Side-chain swaps in a minibinder for a Uma2 family endonuclease

The target was a Uma2 family endonuclease from the Terrabacteria group.

Target sequence: MRRLPGPHPAKRRNPVVSRVFGPSEDGSPGPRRYDRAESRGDRTCAKWSEVGLGVAKPMRSDRWTGADLDHLPENGLHYEVLNGQLVVSAPPTTRHQVVLHGMAHALNAALPDDDYEIGYGLGVLIGQDEPIPDLIVTASPIDPDLSRVPAEQVVLAIEVVSESSRMADRSIKPLLYAEAGIPHYWRCEIQPVHPQLPGELPPVVFTYVLGTDGSYQLTHRVSAGDTVTLRIPFEFCVDPAALLSV

Starting binder sequence: GEEEKRRKQYELFHKYFDEMEELMLEYMEVSGEYKLQYVFPRPRSQLTPEELEEILKRRLEDIRRKIEEKRREQ

In silico complex, binder last:
Amino acid sequence: MRRLPGPHPAKRRNPVVSRVFGPSEDGSPGPRRYDRAESRGDRTCAKWSEVGLGVAKPMRSDRWTGADLDHLPENGLHYEVLNGQLVVSAPPTTRHQVVLHGMAHALNAALPDDDYEIGYGLGVLIGQDEPIPDLIVTASPIDPDLSRVPAEQVVLAIEVVSESSRMADRSIKPLLYAEAGIPHYWRCEIQPVHPQLPGELPPVVFTYVLGTDGSYQLTHRVSAGDTVTLRIPFEFCVDPAALLSV
Amino acid sequence: GEEEKRRKQYELFHKYFDEMEELMLEYMEVSGEYKLQYVFPRPRSQLTPEELEEILKRRLEDIRRKIEEKRREQ
């Protein structure tokens, strides 16, 4: 049932590190209104150079789809489809990658043996949309040859929010993840949150669990310097300062 | 037809996205932003390849202008 009422930076390009699959990044200089969601089944995730160079597949004229991403240039940009709109993100900075690797390392140290995997830089197939969460935890092995996963594998999606990505990370993506039935969602704020609670210092982690009504319910709001034990769906003891410090 | 129009649209993205990547990276370097993204709504069925190309060019010029503004602030 419901567990909690609703709720919960300038950096250098980093050529380093994708732990599992290609690079990931979210940046947001041009927020848009995202007031509806559309869904569609998945597409074959063949390698770009072998499949995506052929005849372009027909698309509906009134929305982008994840299938369209196979026809875009393979470069350092990240491509997402959010509510039928193409979102093009710059490659991740070194600082962003270091933060994500630190978070992934801490999560991986807490994983039960062989039950879960951690990914980043992976598209998540949600009908015709395809967001790229900063991090995911899956309940089954990730195919190392693919750049995307079905939403059904994802048990936790994590977004590290910056000032420039605020709309996508706080509004559009959690709605898509909830629509997809992803049980857990974290929003990690690395800048001060307004309104600020007494004694609250960034980073602040908001954790959410999908309620029976299909919306995310805030379960924790955790300030740097505070230690909390989370269940997602495994036990994870964390101080946000240790996860998000750079 | 409609398939040919879509193919031309993809060709335009191939033409401009390498430069867009370079400019987005430069903007993040001078601005200090951790993330940078641009939203492209789906073109309406009446949007011609020429109109899409103009949109792409304006996006590139907008990023160049923002880079110049940030450098003057330094």

All structures and binding effects described here were computed, and none were measured.

1. F40R replaced a phenylalanine in the binder's strand that lay against target Leu86 and Val88 and made backbone hydrogen bonds to Trp64 and Leu86. Predicted binding was far weaker, so the starting design remained the baseline. The variant had no reliable placement on the target, probably because a charged side chain suits that hydrophobic patch poorly.

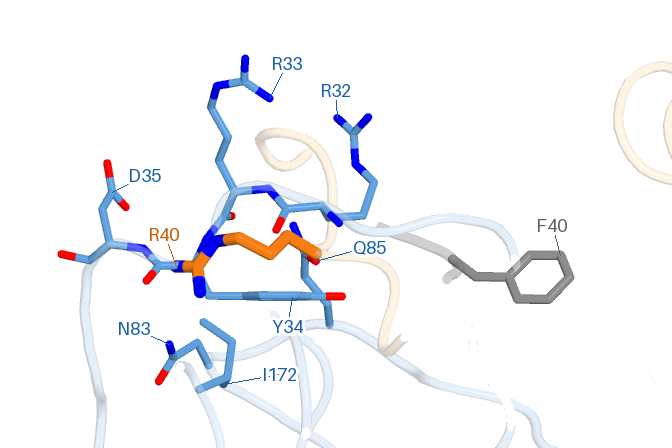
F40R laid onto the earlier pose near target Asn83, Gln85 and Ile172, with the old side chain gray, the new one orange and target residues blue. These views use one predicted model apiece and draw its polar contacts as dashes; the discussion ignores those that don't recur across predictions.

2. F13V+L25Y changed the binder's first helix, where Phe13 touched target Trp64 and Leu72, and Leu25 touched target Pro91. Computed binding went down sharply, and no dependable pose emerged. Valine may have left a gap or tyrosine may have crowded its neighbors, but their effects could not be separated.

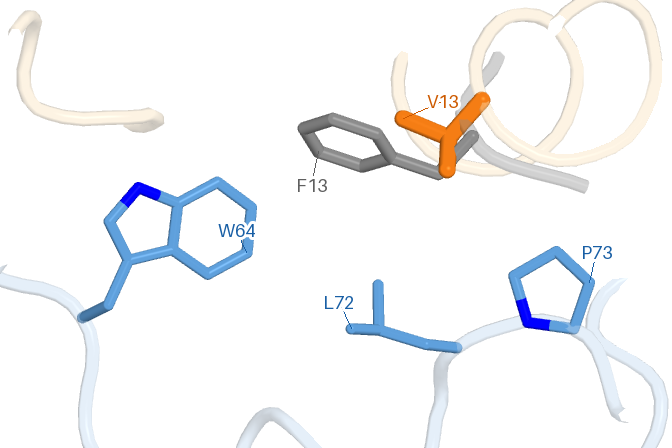
F13V beside target Trp64, Leu72 and Pro73.

3. Y38H altered a strand residue whose backbone paired with that of target Val88. The swap was predicted to be very harmful and left the binder's position uncertain. Histidine can make the same backbone bond, so that contact does not explain the loss.

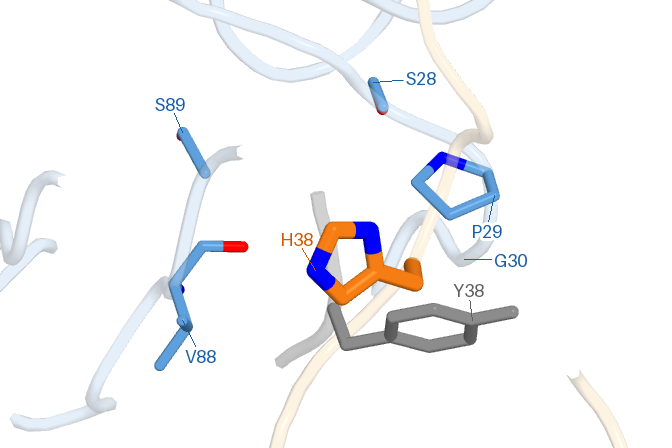
Y38H laid onto the earlier pose near target Pro29, Val88 and Ser89.

4. P41V replaced a proline just past the strand that only grazed target Trp64 and Gln85. The variant was predicted to bind much worse and could not be placed with confidence. Proline restricts backbone motion, so it may have held this loop in shape.

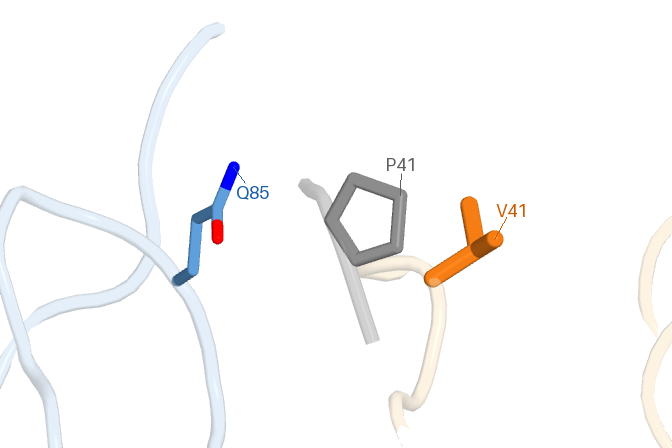
P41V laid onto the earlier pose beside target Gln85.

5. R59V removed a charge from the binder's second helix, at a position with no lasting target contact. Computed binding went up greatly, and this variant became the baseline. Valine made no lasting contact either, but the binder shifted and its Met20 reached target Val88. The benefit was presumably indirect, perhaps arising from how the helices settled.

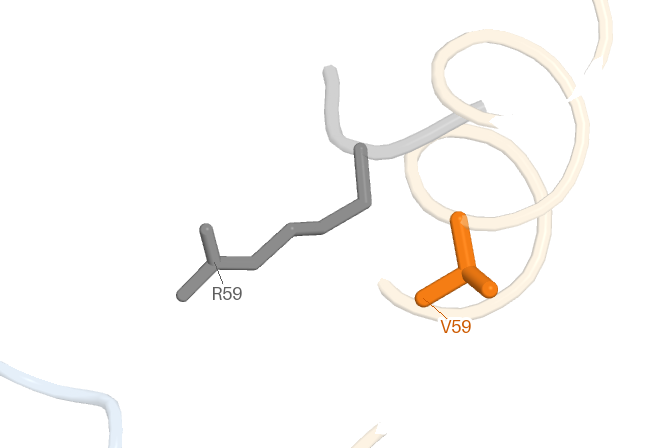
R59V, with no target residue close enough to draw.

6. R44L changed a loop arginine that brushed target Asp62. Predicted binding was stronger, and the swap was carried forward. Leu44 rested against target Trp64 in a shifted pose, while binder Arg42 traded its packing there for a backbone hydrogen bond. Covering the tryptophan with a hydrophobic side chain plausibly helped.

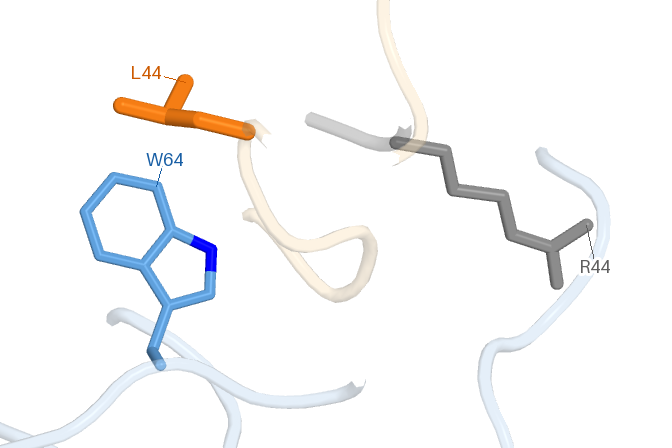
R44L beside target Trp64, with the old binder laid onto the new pose.

7. M28Y+F40L changed binder Met28, which touched target Ala90 and Thr93, and binder Phe40, which covered target Leu86 and Val88. The pair was predicted to bind worse and was dropped. Tyrosine lost Ala90 and leucine lost Val88, as did binder Phe17 and Met20. Thinner packing around Val88 is a likely cause, though neither swap can be blamed alone.

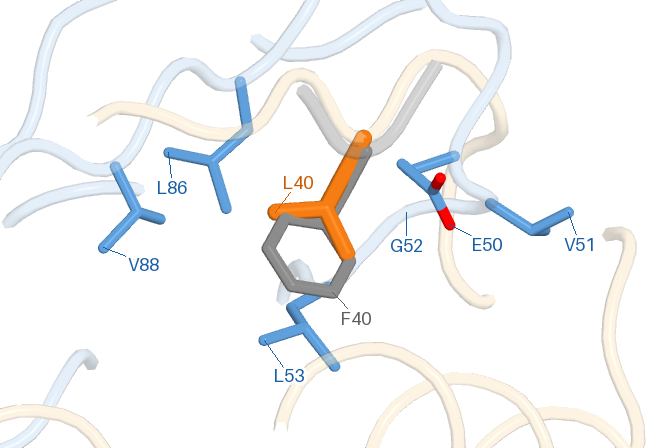
F40L near target Leu53, Leu86 and Val88, with the old binder laid onto the new pose.

8. L36R put a charge on a loop residue that shared a backbone hydrogen bond with target Ala90. Computed binding hardly moved, and the baseline stayed. Arginine kept the bond, suggesting that this position works mainly through its backbone.

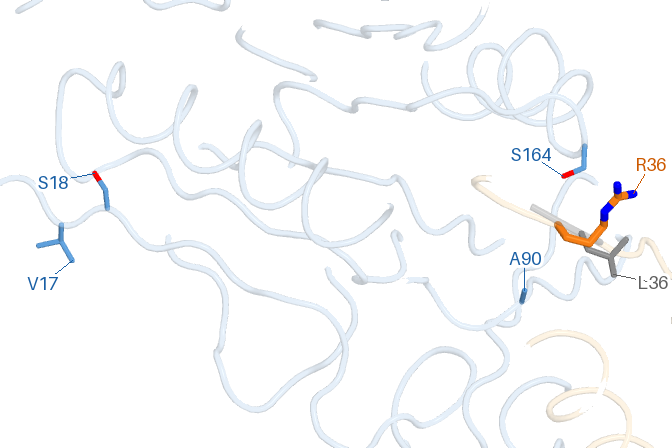
L36R near target Val17, Ala90 and Ser164.

9. E21D+L36F paired another swap at binder Leu36 with a shortening of Glu21, which hydrogen-bonded to the backbone of target Gly76 and touched Leu77 and Pro91. The combination was predicted to be harmless but was not kept. Aspartate touched target Asn75 instead of Pro91. The bonds to target Gly76 and Ala90 both survived, which may explain the tolerance.

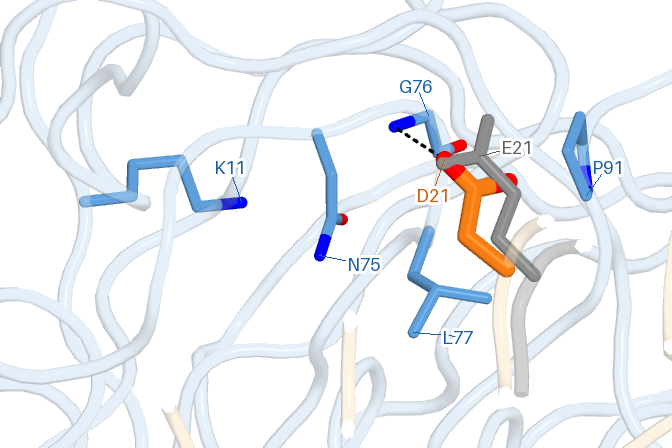
E21D among target Asn75, Gly76, Leu77 and Pro91.

10. Y34E+R42I replaced a tyrosine lying against target His96 and Ser162 and an arginine whose backbone bonded to target Trp64. Predicted binding was about the same, leaving the baseline in place. Glutamate hydrogen-bonded to target Thr93 and touched Arg95 and Ser162, while isoleucine preserved the backbone bond. New polar contacts may have offset the missing ring.

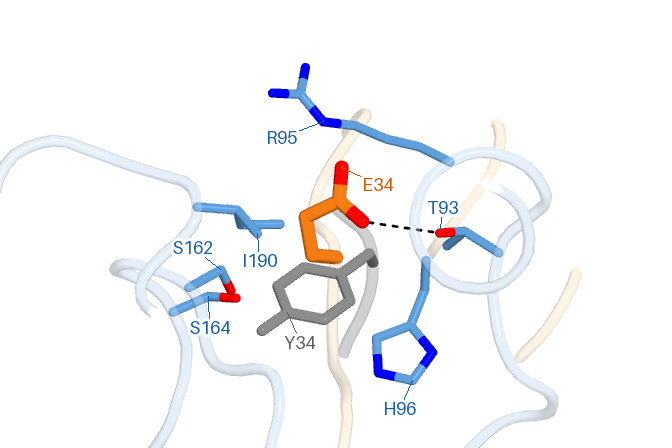
Y34E near target Thr93, Arg95, His96 and Ser162, with the old binder laid onto the new pose.

11. F13L shrank the helix residue that met target Trp64, Leu72 and Pro73. Computed binding held steady, and the swap was not adopted. Leucine reached only Leu72, but binder Phe17 picked up target Leu72 and Leu86, and binder Asp18 bonded to target Asn75. These neighbors seem to have compensated.

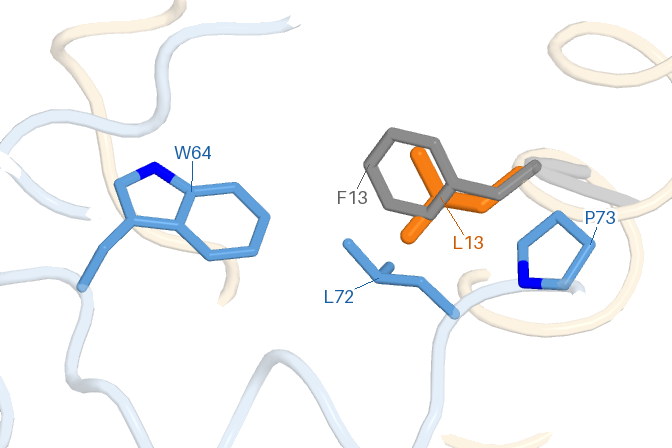
F13L beside target Trp64, Leu72 and Pro73.

12. E33D+F40S shortened a glutamate that skimmed target Thr93 and removed the ring covering target Leu86 and Val88. The variant was predicted to bind far worse. Aspartate stayed peripheral, while serine kept the backbone pairing with Leu86 but lost the hydrophobic packing, and binder Pro41 and Arg42 lost contacts too. The missing ring is the likelier cause, in line with the other Phe40 variants, although this pair did not isolate it.

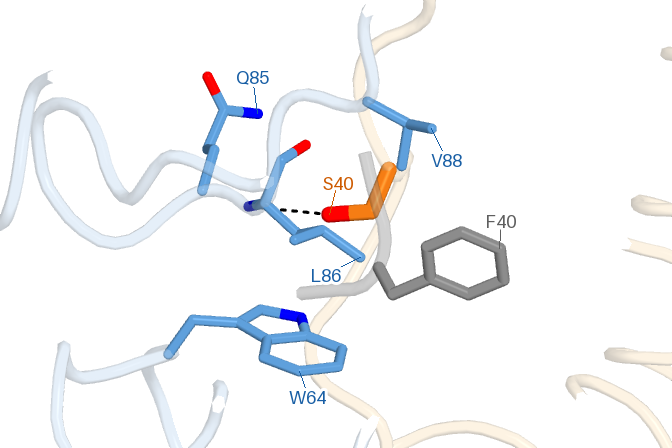
F40S among target Trp64, Gln85, Leu86 and Val88.

13. Q37E gave a negative charge to a strand residue that touched target Val87 and hydrogen-bonded to Ser89. It was predicted to be harmless, and the baseline was unchanged. Glutamate still touched both, but lost the hydrogen bond and sat near the like charge of target Glu80. The contacts do not show why this cost so little.

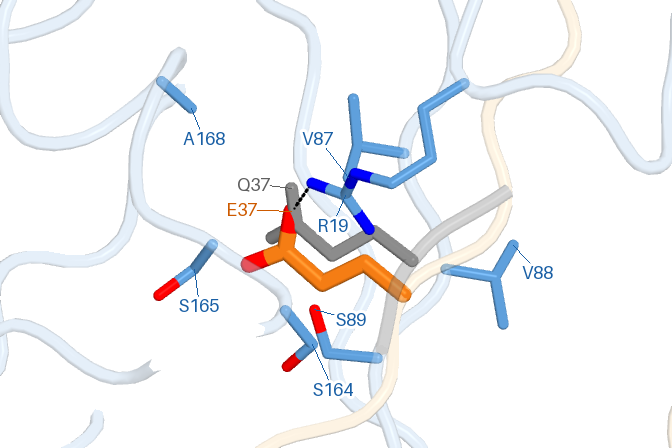
Q37E near target Arg19, Val87 and Ser89.

14. Y10L+K35R changed a tyrosine touching target His71 and Leu72, and a lysine that touched target Val17 and formed a salt bridge with Asp169. Predicted binding stayed level, so neither was kept. Leucine retained only His71. Arginine bridged target Asp134 and Asp169 and bonded to the backbone of Val160, but lay near positively charged target Lys173. Gains and losses may have cancelled.

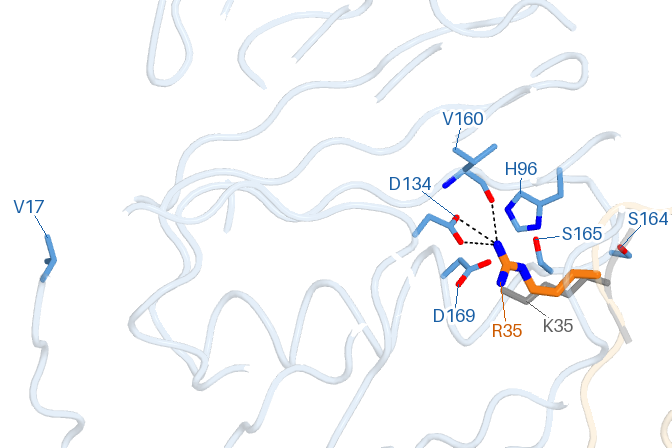
K35R near target Asp134, Val160 and Asp169.

15. Y34W+R58K enlarged the ring beside target His96 and Ser162 and replaced a second-helix arginine that touched target Phe21. The pair was predicted to be helpful and became the baseline. Tryptophan kept the tyrosine's contacts, added target Arg95, Val99, Val160 and Ile190, and hydrogen-bonded to the Val160 backbone, while its own backbone bonded to target Ser164. Lysine made no persistent contact. The larger ring probably filled this partly hydrophobic site better, though it was not tried alone.

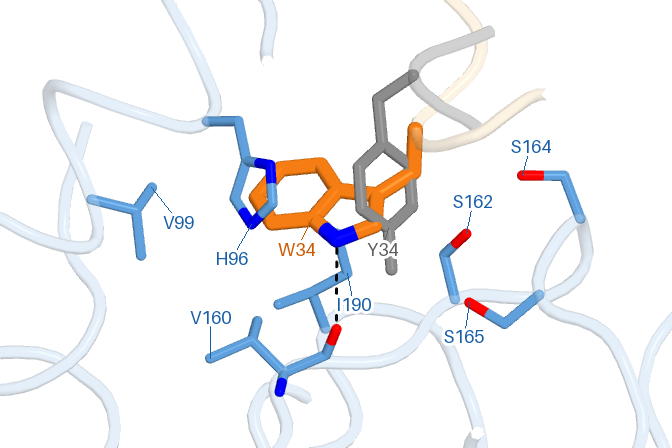
Y34W among target His96, Val99, Val160, Ser162 and Ile190.

16. F17M put a flexible chain in place of a helix ring that met target Pro73, Leu77, Tyr79 and Val88. Computed binding was essentially unchanged, and the baseline stood. Methionine held only Pro73 and Leu77, while binder Phe13 gained target Leu86. The remaining hydrophobic contacts apparently sufficed, even though binder Met20 also left Val88.

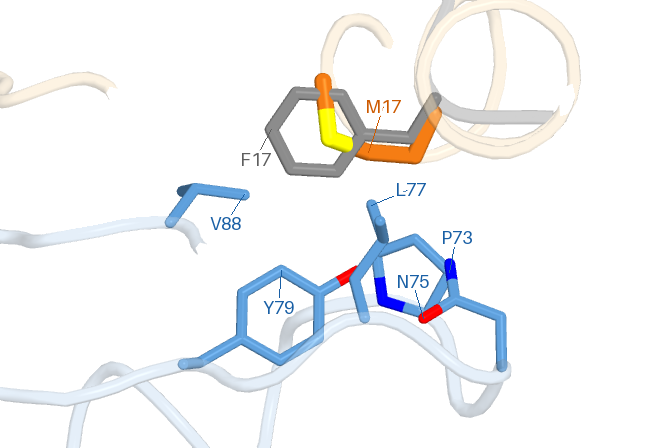
F17M near target Pro73, Leu77, Tyr79 and Val88.

The best design overall was variant 15, carrying Y34W+R44L+R58K+R59V. It was predicted to bind far better than the start, with a confidently modelled interface.

Final binder sequence: GEEEKRRKQYELFHKYFDEMEELMLEYMEVSGEWKLQYVFPRPLSQLTPEELEEILKKVLEDIRRKIEEKRREQ

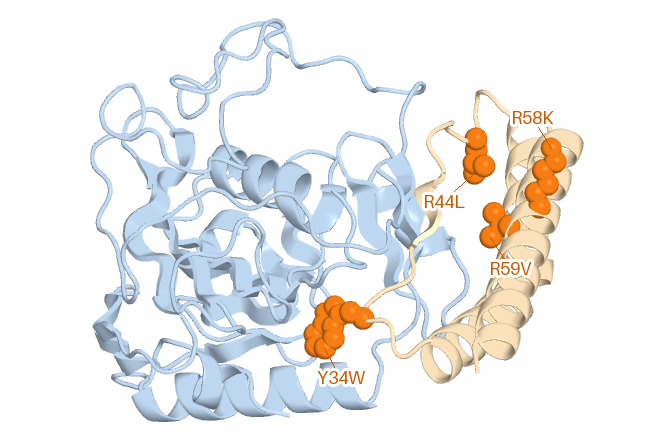
The whole final complex, with the target pale blue, the binder pale orange and side chains that differ from the start as orange spheres.

The predictions favor a binder whose residues 36, 38 and 40 pair backbone to backbone with target Ala90, Val88 and Leu86, beside a helix that presents hydrophobic side chains at positions 13, 17, 20, 24, 25 and 28. In the flanking loops, they favor leucine at 44 against target Trp64 and probably tryptophan at 34 near target Val99, Val160 and Ile190. Both lysine and arginine at binder position 35 suited target Asp169, and either acid at 21 reached target Gly76. Away from the interface, valine at 59 was strongly preferred to arginine.

The predictions also favor keeping binder Tyr38, Phe40 and Pro41, since every variant that altered one fared worse. The things to avoid are a charge or, probably, a smaller side chain at 40, histidine at 38, valine at 41, and F13V+L25Y together. There was more freedom at binder positions 10, 36, 37 and 42, and room for leucine at 13 or methionine at 17.